Side-chain replacements in a minibinder against a TsaA-like domain-containing protein

The target is a TsaA-like domain-containing protein: MEINPIGTAYKKESSDIMKIEIRQDYAEGLEGIDSLKEIVILYWMHELGKKERKKLKVHPRGDPTRPLAGVFTLRSPLRPNPIGVTKVRLVGREENSLFVEGLDAFDESPVVDIKKA

The starting binder: QEESSSEEEEREERIRRILRIFIKDVKFALRLFFGDDDDDFDFDDDFDDDNYEENLRKLLKFIKKLAALGSDDFESFKRILKKLFKRFLRKLFQ

The two are predicted to dock like this:
């Protein structure tokens, strides 16, 4: 099974708006996107490494006084496939770049997919 | 011998931009590991975009508090923080 990133999300220093640059190879997939008010961004939390991806049980909210819980019952980034899923407001577009409000991801996060909200 | 005043201002502004993005990434990592969906992460609303030294001081104080918990989550957070800091340094010296 193979997942191909379609673009990259970049933080802006002076706003909470992020820019998603879509690779030219996938640019035709943006046809009609301007009519959407909200979209769903699927992105990879690329800063997590092998040790983080091997975790299957964690203390909720990192609180060691809480009993271990399985990662699929939580929103912890510690999991086999650290995929972020966020509904965002589409606030602008410049060619293959989308400007979105409400995406909270690491700078330079690979974007793996975009869906209608 | 000396940088022009304009060149020094541009370098300082570039450094501030890179630092702001780094601070945003650290805040996101803190929320990922230690935040709650329904609770305010009390940390975000106190930041002044123009005062990055104070923002860094607040981040370090908060991270020190979390270190006292001694969890495996904090060890994973430290690995992420180290990666974020290495990226920050690379951007400073590009």
């Amino acid at each position: 099974m193979e997942i191909n990133p379609i673009g990259t999300a970049y933080k802006k220093e002076s706003s909470d708006i992020m820019k998603i640059e879509i690779r030219q190879d996938y640019a035709e997939g943006l046809e009609g996107i301007d009519s959407l008010k909200e979209i769903v961004i699927l992105y990879w939390m690329h800063e997590l490494g092998k040790k983080e991806r091997k975790k299957l049980k964690v203390h909720p909210r990192g609180d060691p006084t809480r009993p271990l819980a399985g990662v699929f019952t939580l929103r912890s980034p510690l999991r086999p496939n650290p995929i972020g899923v966020t509904k965002v407001r589409l606030v602008g577009r410049e060619e293959n770049s989308l400007f979105v409000e409400g995406l909270d991801a690491f700078d330079e996060s690979p974007v793996v997919d975009i869906k209608k909200a | 011998q000396e940088e022009s005043s304009s060149e020094e201002e541009e370098r300082e502004e570039r450094i501030r931009r890179i630092l702001r993005i780094f601070i945003k990434d650290v805040k996101f990592a803190l929320r990922l590991f230690f935040g709650d969906d329904d609770d305010d992460f009390d940390f975000d609303d106190d930041f002044d975009d123009d005062n990055y030294e104070e923002n860094l001081r607040k981040l370090l104080k908060f991270i020190k508090k979390l270190a006292a918990l001694g969890s495996d989550d904090f060890e994973s957070f430290k690995r992420i923080l180290k990666k974020l800091f290495k990226r920050f340094l690379r951007k400073l010296f590009q």

All structures here are computed rather than measured, as is every verdict on whether a replacement strengthens, weakens or preserves binding.

The first candidate makes the binder replacements D25V, D73Y and R87K, and its predicted affinity trails that of the starting design by a wide margin. In the starting complex, D25 forms a salt bridge with target K11, D73 hydrogen-bonds to the backbone of target G62, and R87 engages target H46, E47 and D107. The candidate cannot be placed reliably on the target, so there are no new contacts to read. Losing some of those polar anchors is a plausible cause, and the start remains the running best.

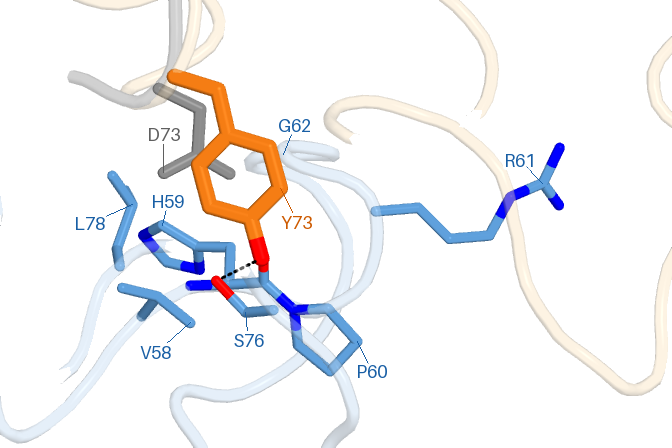
D73Y near target H59, G62 and L78, with the old side chain in gray, the new one in orange and target residues in blue. Dashes in these pictures mark polar contacts in a single prediction; the description keeps to bonds found in a majority of the models.

With F28Y, L69R and D73Q, the prediction is essentially no change from the running best, and the candidate is not kept. Y28 lies against target D104, A105 and F106 just as the phenylalanine does, and R69 only grazes target D63 and P64. Q73 moves the backbone hydrogen bond from target G62 to H59 and reaches target V58 and L78, while binder S71 leaves target P64.

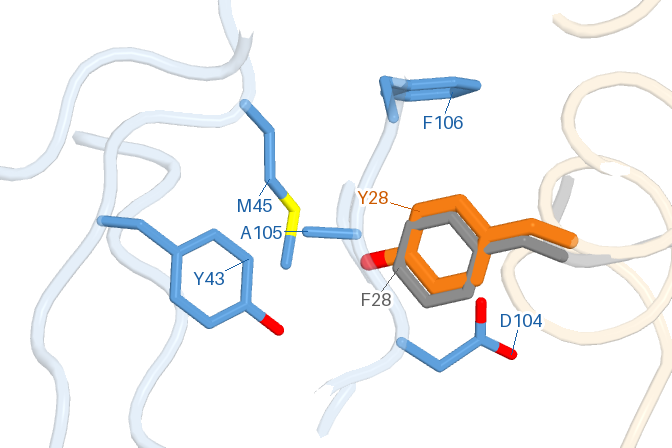
F28Y beside target D104, A105 and F106.

R20N with K83R, set against the running best, is computed to bind better. N20 rests on target E13 as the arginine does. R83 preserves the lysine's contacts with target E47 and adds a salt bridge to target E52, plausibly because the broad guanidinium can serve both partners. That bridge may explain the gain, which comes despite lost packing at target R61, G62 and P77. Both replacements are carried forward.

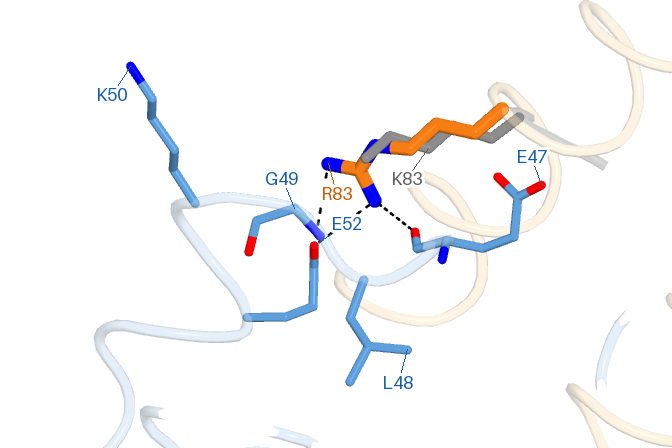
K83R beside target E47 and E52.

The modelled affinity conferred by A29F, R79N and R87T falls below that of the running best. N79 and T87 offer only hydrogen bonds where the arginines form salt bridges, to target E52 from position 79 and to target E47 and E108 from position 87. F29 still meets target F106, but binder L32 and I80 lose it, as though the larger ring crowds them away. The candidate is dropped.

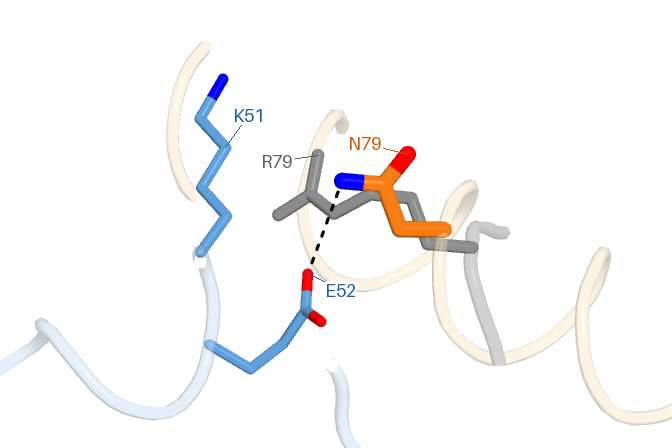
R79N beside target K51 and E52.

For D25E with D49Q, the prediction is a regression from the running best, so neither is kept. E25 retains its packing and its hydrogen bond to the backbone of target D107, but loses the salt bridge to target K11. Position 49 only brushes target E13 and S14 either way. Since the charge at 25 is unchanged, the extra methylene may be misplacing the carboxylate.

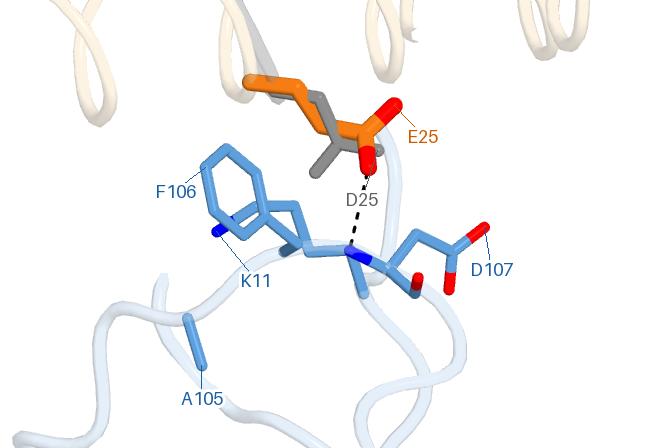
D25E among target K11, F106 and D107.

D37K with K91Y comes out worse than the running best in predicted binding. K91 pairs with target D107 and E108, whereas the neutral tyrosine manages only a hydrogen bond to E108. D37 has a faint contact with target R75, and the lysine, which shares that arginine's charge, has no stable partner. Both replacements seem to erode charge complementarity, and both are discarded.

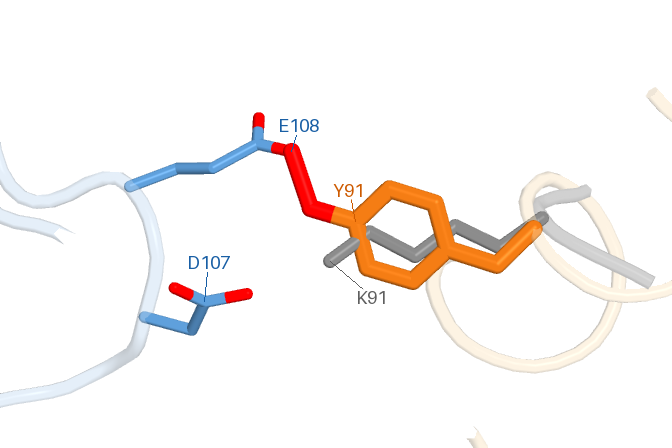
K91Y beside target D107 and E108.

The predicted affinity conferred by K27R and I80V exceeds that of the running best, and both are adopted. Position 27 has no persistent target contact with either residue, while the smaller V80 shifts from target L48 and F106 to E47. Elsewhere, binder F33, F34 and D36 regain their packing on target P77, G62 and R61, respectively. The binder may be settling differently, but the local contacts alone do not explain the gain.

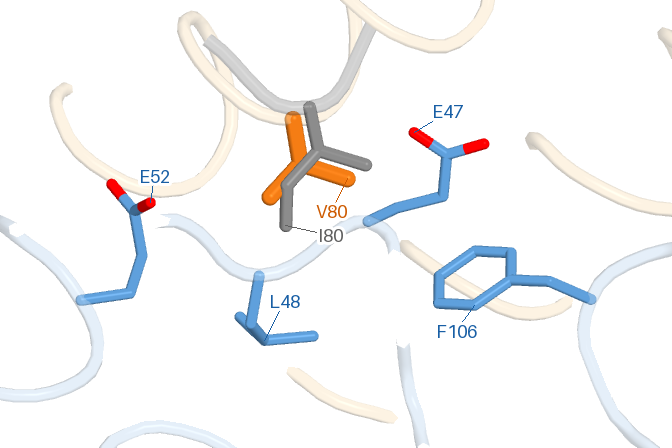
I80V among target E47, L48 and F106.

With F28Y, F47W and L69R, the computed result is an improvement on the running best. This time the Y28 side chain adds a hydrogen bond to the backbone of target D104 while preserving the ring's packing. W47 has no lasting contact with the target, and R69 skims target G62 to P64. The hydrogen bond is an attractive explanation, although F28Y and L69R brought no net gain earlier, alongside D73Q on a different background. All three go forward.

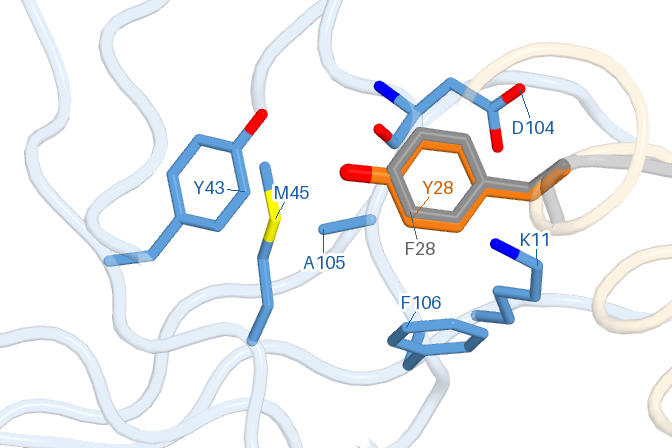
F28Y with target Y43, M45, D104, A105 and F106.

G35I with D49N, compared with the running best, is predicted to bind about equally well. I35 gives up the glycine's marginal contact with target R61. N49 stays against target S14 and moves a backbone hydrogen bond from target S15 to S14. These loop positions appear fairly tolerant, and the running best stands.

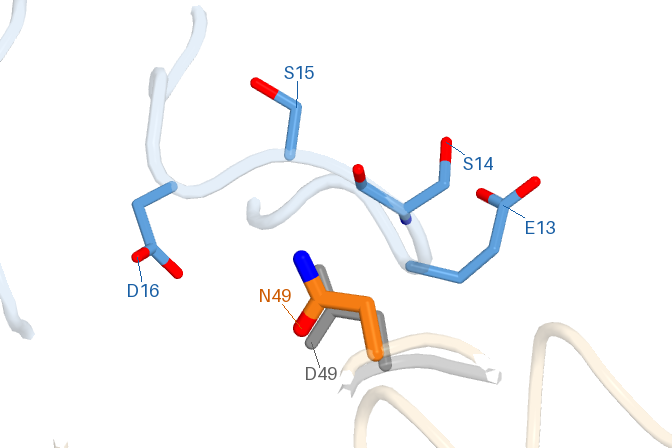
D49N beside target S14, S15 and D16.

The expected affinity with R31K, D73Q and S76D surpasses that of the running best. Where D73 merely touches target G62, Q73 lies against target V58, H59 and L78 and hydrogen-bonds to the H59 backbone. D76 stays on target L78 and gains a salt bridge to target K55, at the price of sitting near the acidic target E52. K31 loses the arginine's bridge to target D104. The gains on the third helix presumably outweigh these costs, and all three replacements are retained.

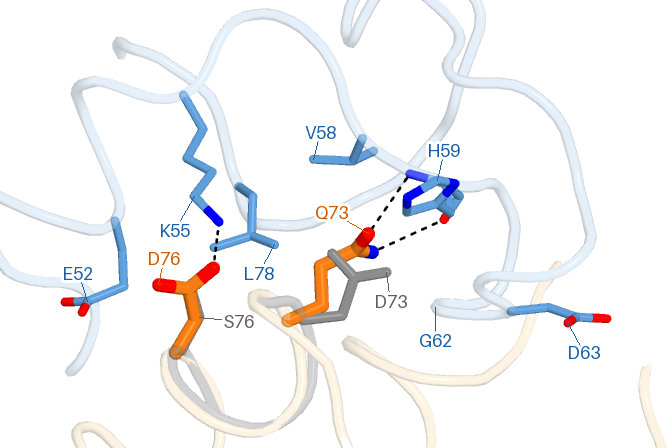
D73Q and S76D among target E52, K55, V58, H59 and L78.

Introducing Y28V and F33V gives a predicted step back from the running best. V28 still reaches target D104, A105 and F106 but cannot supply the tyrosine's hydrogen bond. F33 sits against target L48, P77 and L78, whereas V33 makes only glancing contacts. Valine is probably too short to stand in for one or both rings, and the aromatics stay.

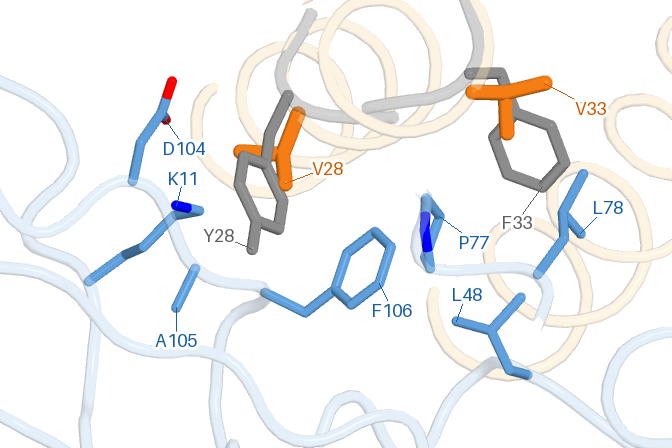
Y28V and F33V with target L48, P77, L78, D104 and F106.

F34K with Q73V is computed to bind less well than the running best and is set aside. K34 trades the ring's packing on target G62 for a slight touch on target R61, a like charge. V73 reaches only target G62, giving up the glutamine's contacts with target V58, H59 and L78, including the backbone hydrogen bond. Either loss could loosen the hold on this target loop.

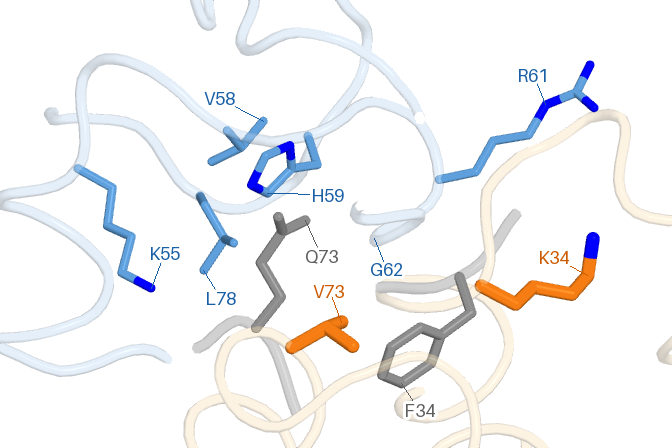
Q73V and F34K near target V58, H59, R61 and G62.

The modelled affinity conferred by Q73K and R79N trails that of the running best. K73 is long enough to reach target V58 and L78 but does not reproduce the hydrogen bond to the target H59 backbone. N79 again reduces the salt bridge with target E52 to a hydrogen bond. Removing the positive charge beside target K51 apparently does not compensate, and neither replacement is kept.

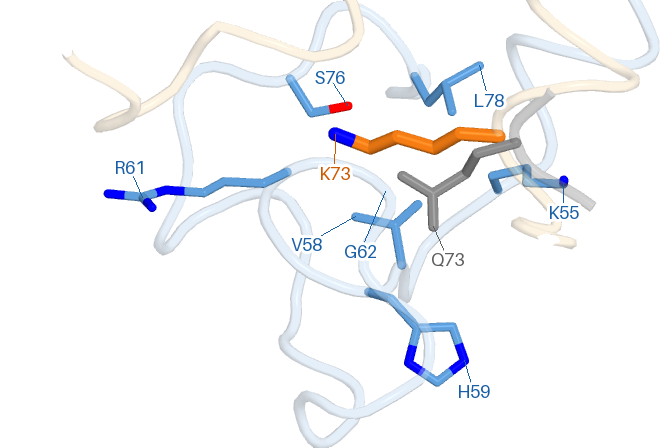
Q73K near target V58, H59, G62 and L78.

For R16D, K24R and G35N, the calculation shows a decline from the running best, which stays in place. K24 hydrogen-bonds to the backbone of target K12, E13 and S15. R24 keeps the contact with target K11 and the bridge to target D16 but loses those bonds, suggesting that the loop suits a compact ammonium group. Binder N20 and I21 also come away from target E13. Position 16 of the binder has no stable contact either way, and N35 settles against target R61 while binder D36 loses its bridge there.

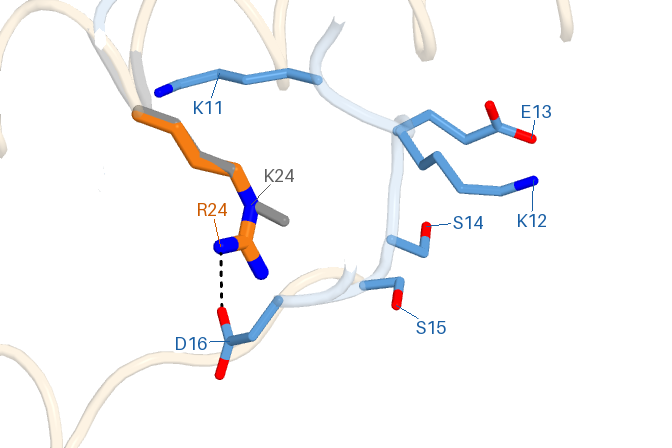
K24R beside the target loop from K11 to D16.

D25E, L32Q and R79A together are predicted to bind far worse than the running best, and are rejected. E25 once more loses the salt bridge to target K11. Q32 remains on target M45 and P77 but leaves target F106, and it puts a polar amide in a hydrophobic patch. A79 can no longer pair with target E52. The large drop may reflect several anchors weakening at once.

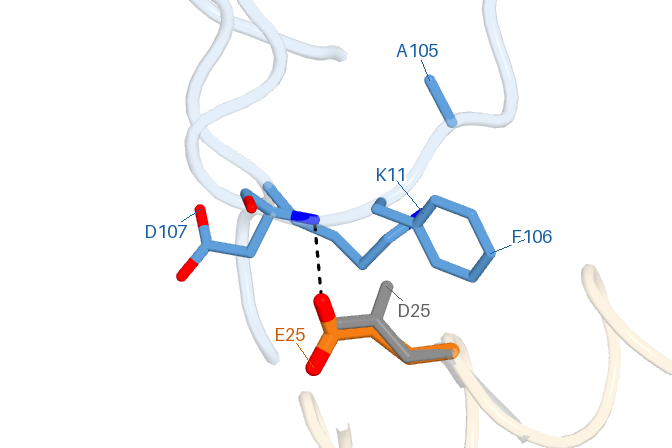
D25E with target K11, A105, F106 and D107.

The predicted affinity conferred by A29I, D36W and Q73M lies far below that of the running best. I29 hardly meets target F106, and binder L32 loses that ring, as it does in the A29F candidate. W36 forfeits the salt bridge to target R61, and neighbouring binder D37 lets go of target R75. M73 covers target V58 and L78 but lacks the hydrogen bond to target H59. Any of these could contribute, and none of the replacements is kept.

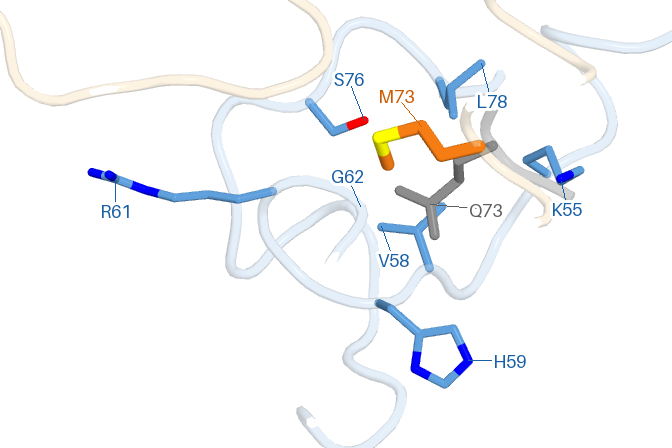
Q73M near target V58, H59, G62 and L78.

The best design overall carries R20N, K27R, F28Y, R31K, F47W, L69R, D73Q, S76D, I80V and K83R. It is predicted to bind far better than the start, with a confidently modelled interface.

Its sequence: QEESSSEEEEREERIRRILNIFIKDVRYALKLFFGDDDDDFDFDDDWDDDNYEENLRKLLKFIKKLAARGSDQFEDFKRVLKRLFKRFLRKLFQ

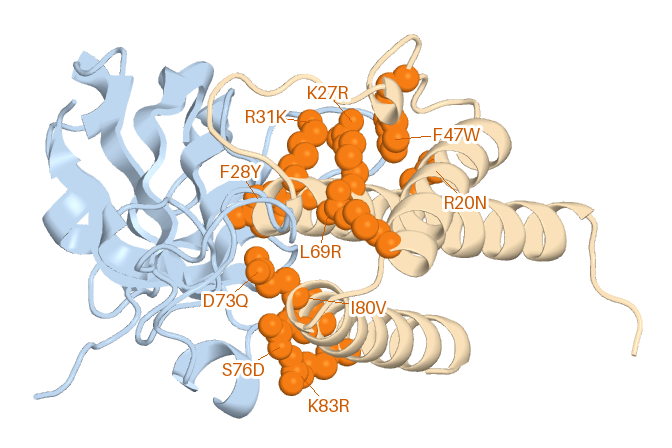
The whole final complex, with the target in pale blue, the binder in pale orange and the side chains that differ from the start as orange spheres.

Every candidate combines replacements, so the preferences of single positions remain inferences. The predictions favor a hydrophobic centre on the binder's first helix, with aromatics at 28 and 33, leucine at 32 and a small alanine at 29, together covering target M45, L48, P77, L78 and F106. Binder L84 joins them on target F106, and binder F34 rests on target G62.

Around that centre, they favor polar side chains that fit the target's backbone: lysine at 24 for the K12 to S15 loop, tyrosine at 28 for D104, and glutamine at 73 for H59. They also favor matched charges. Binder aspartates at 25, 36, 37 and 76 face target K11, R61, R75 and K55, respectively, while binder R79, R83, R87 and K91 run along the acidic target residues E52, E47, E108 and D107.

The changes to avoid, as the predictions have it, are bulk at 29, a polar residue at 32, small substitutes for the interface aromatics, and anything that removes those charge pairs or the hydrogen bond from 73. Even D25E and K24R, which conserve charge, lose specific polar contacts in the models, so this target appears to want side chains matched in length and shape as well as charge.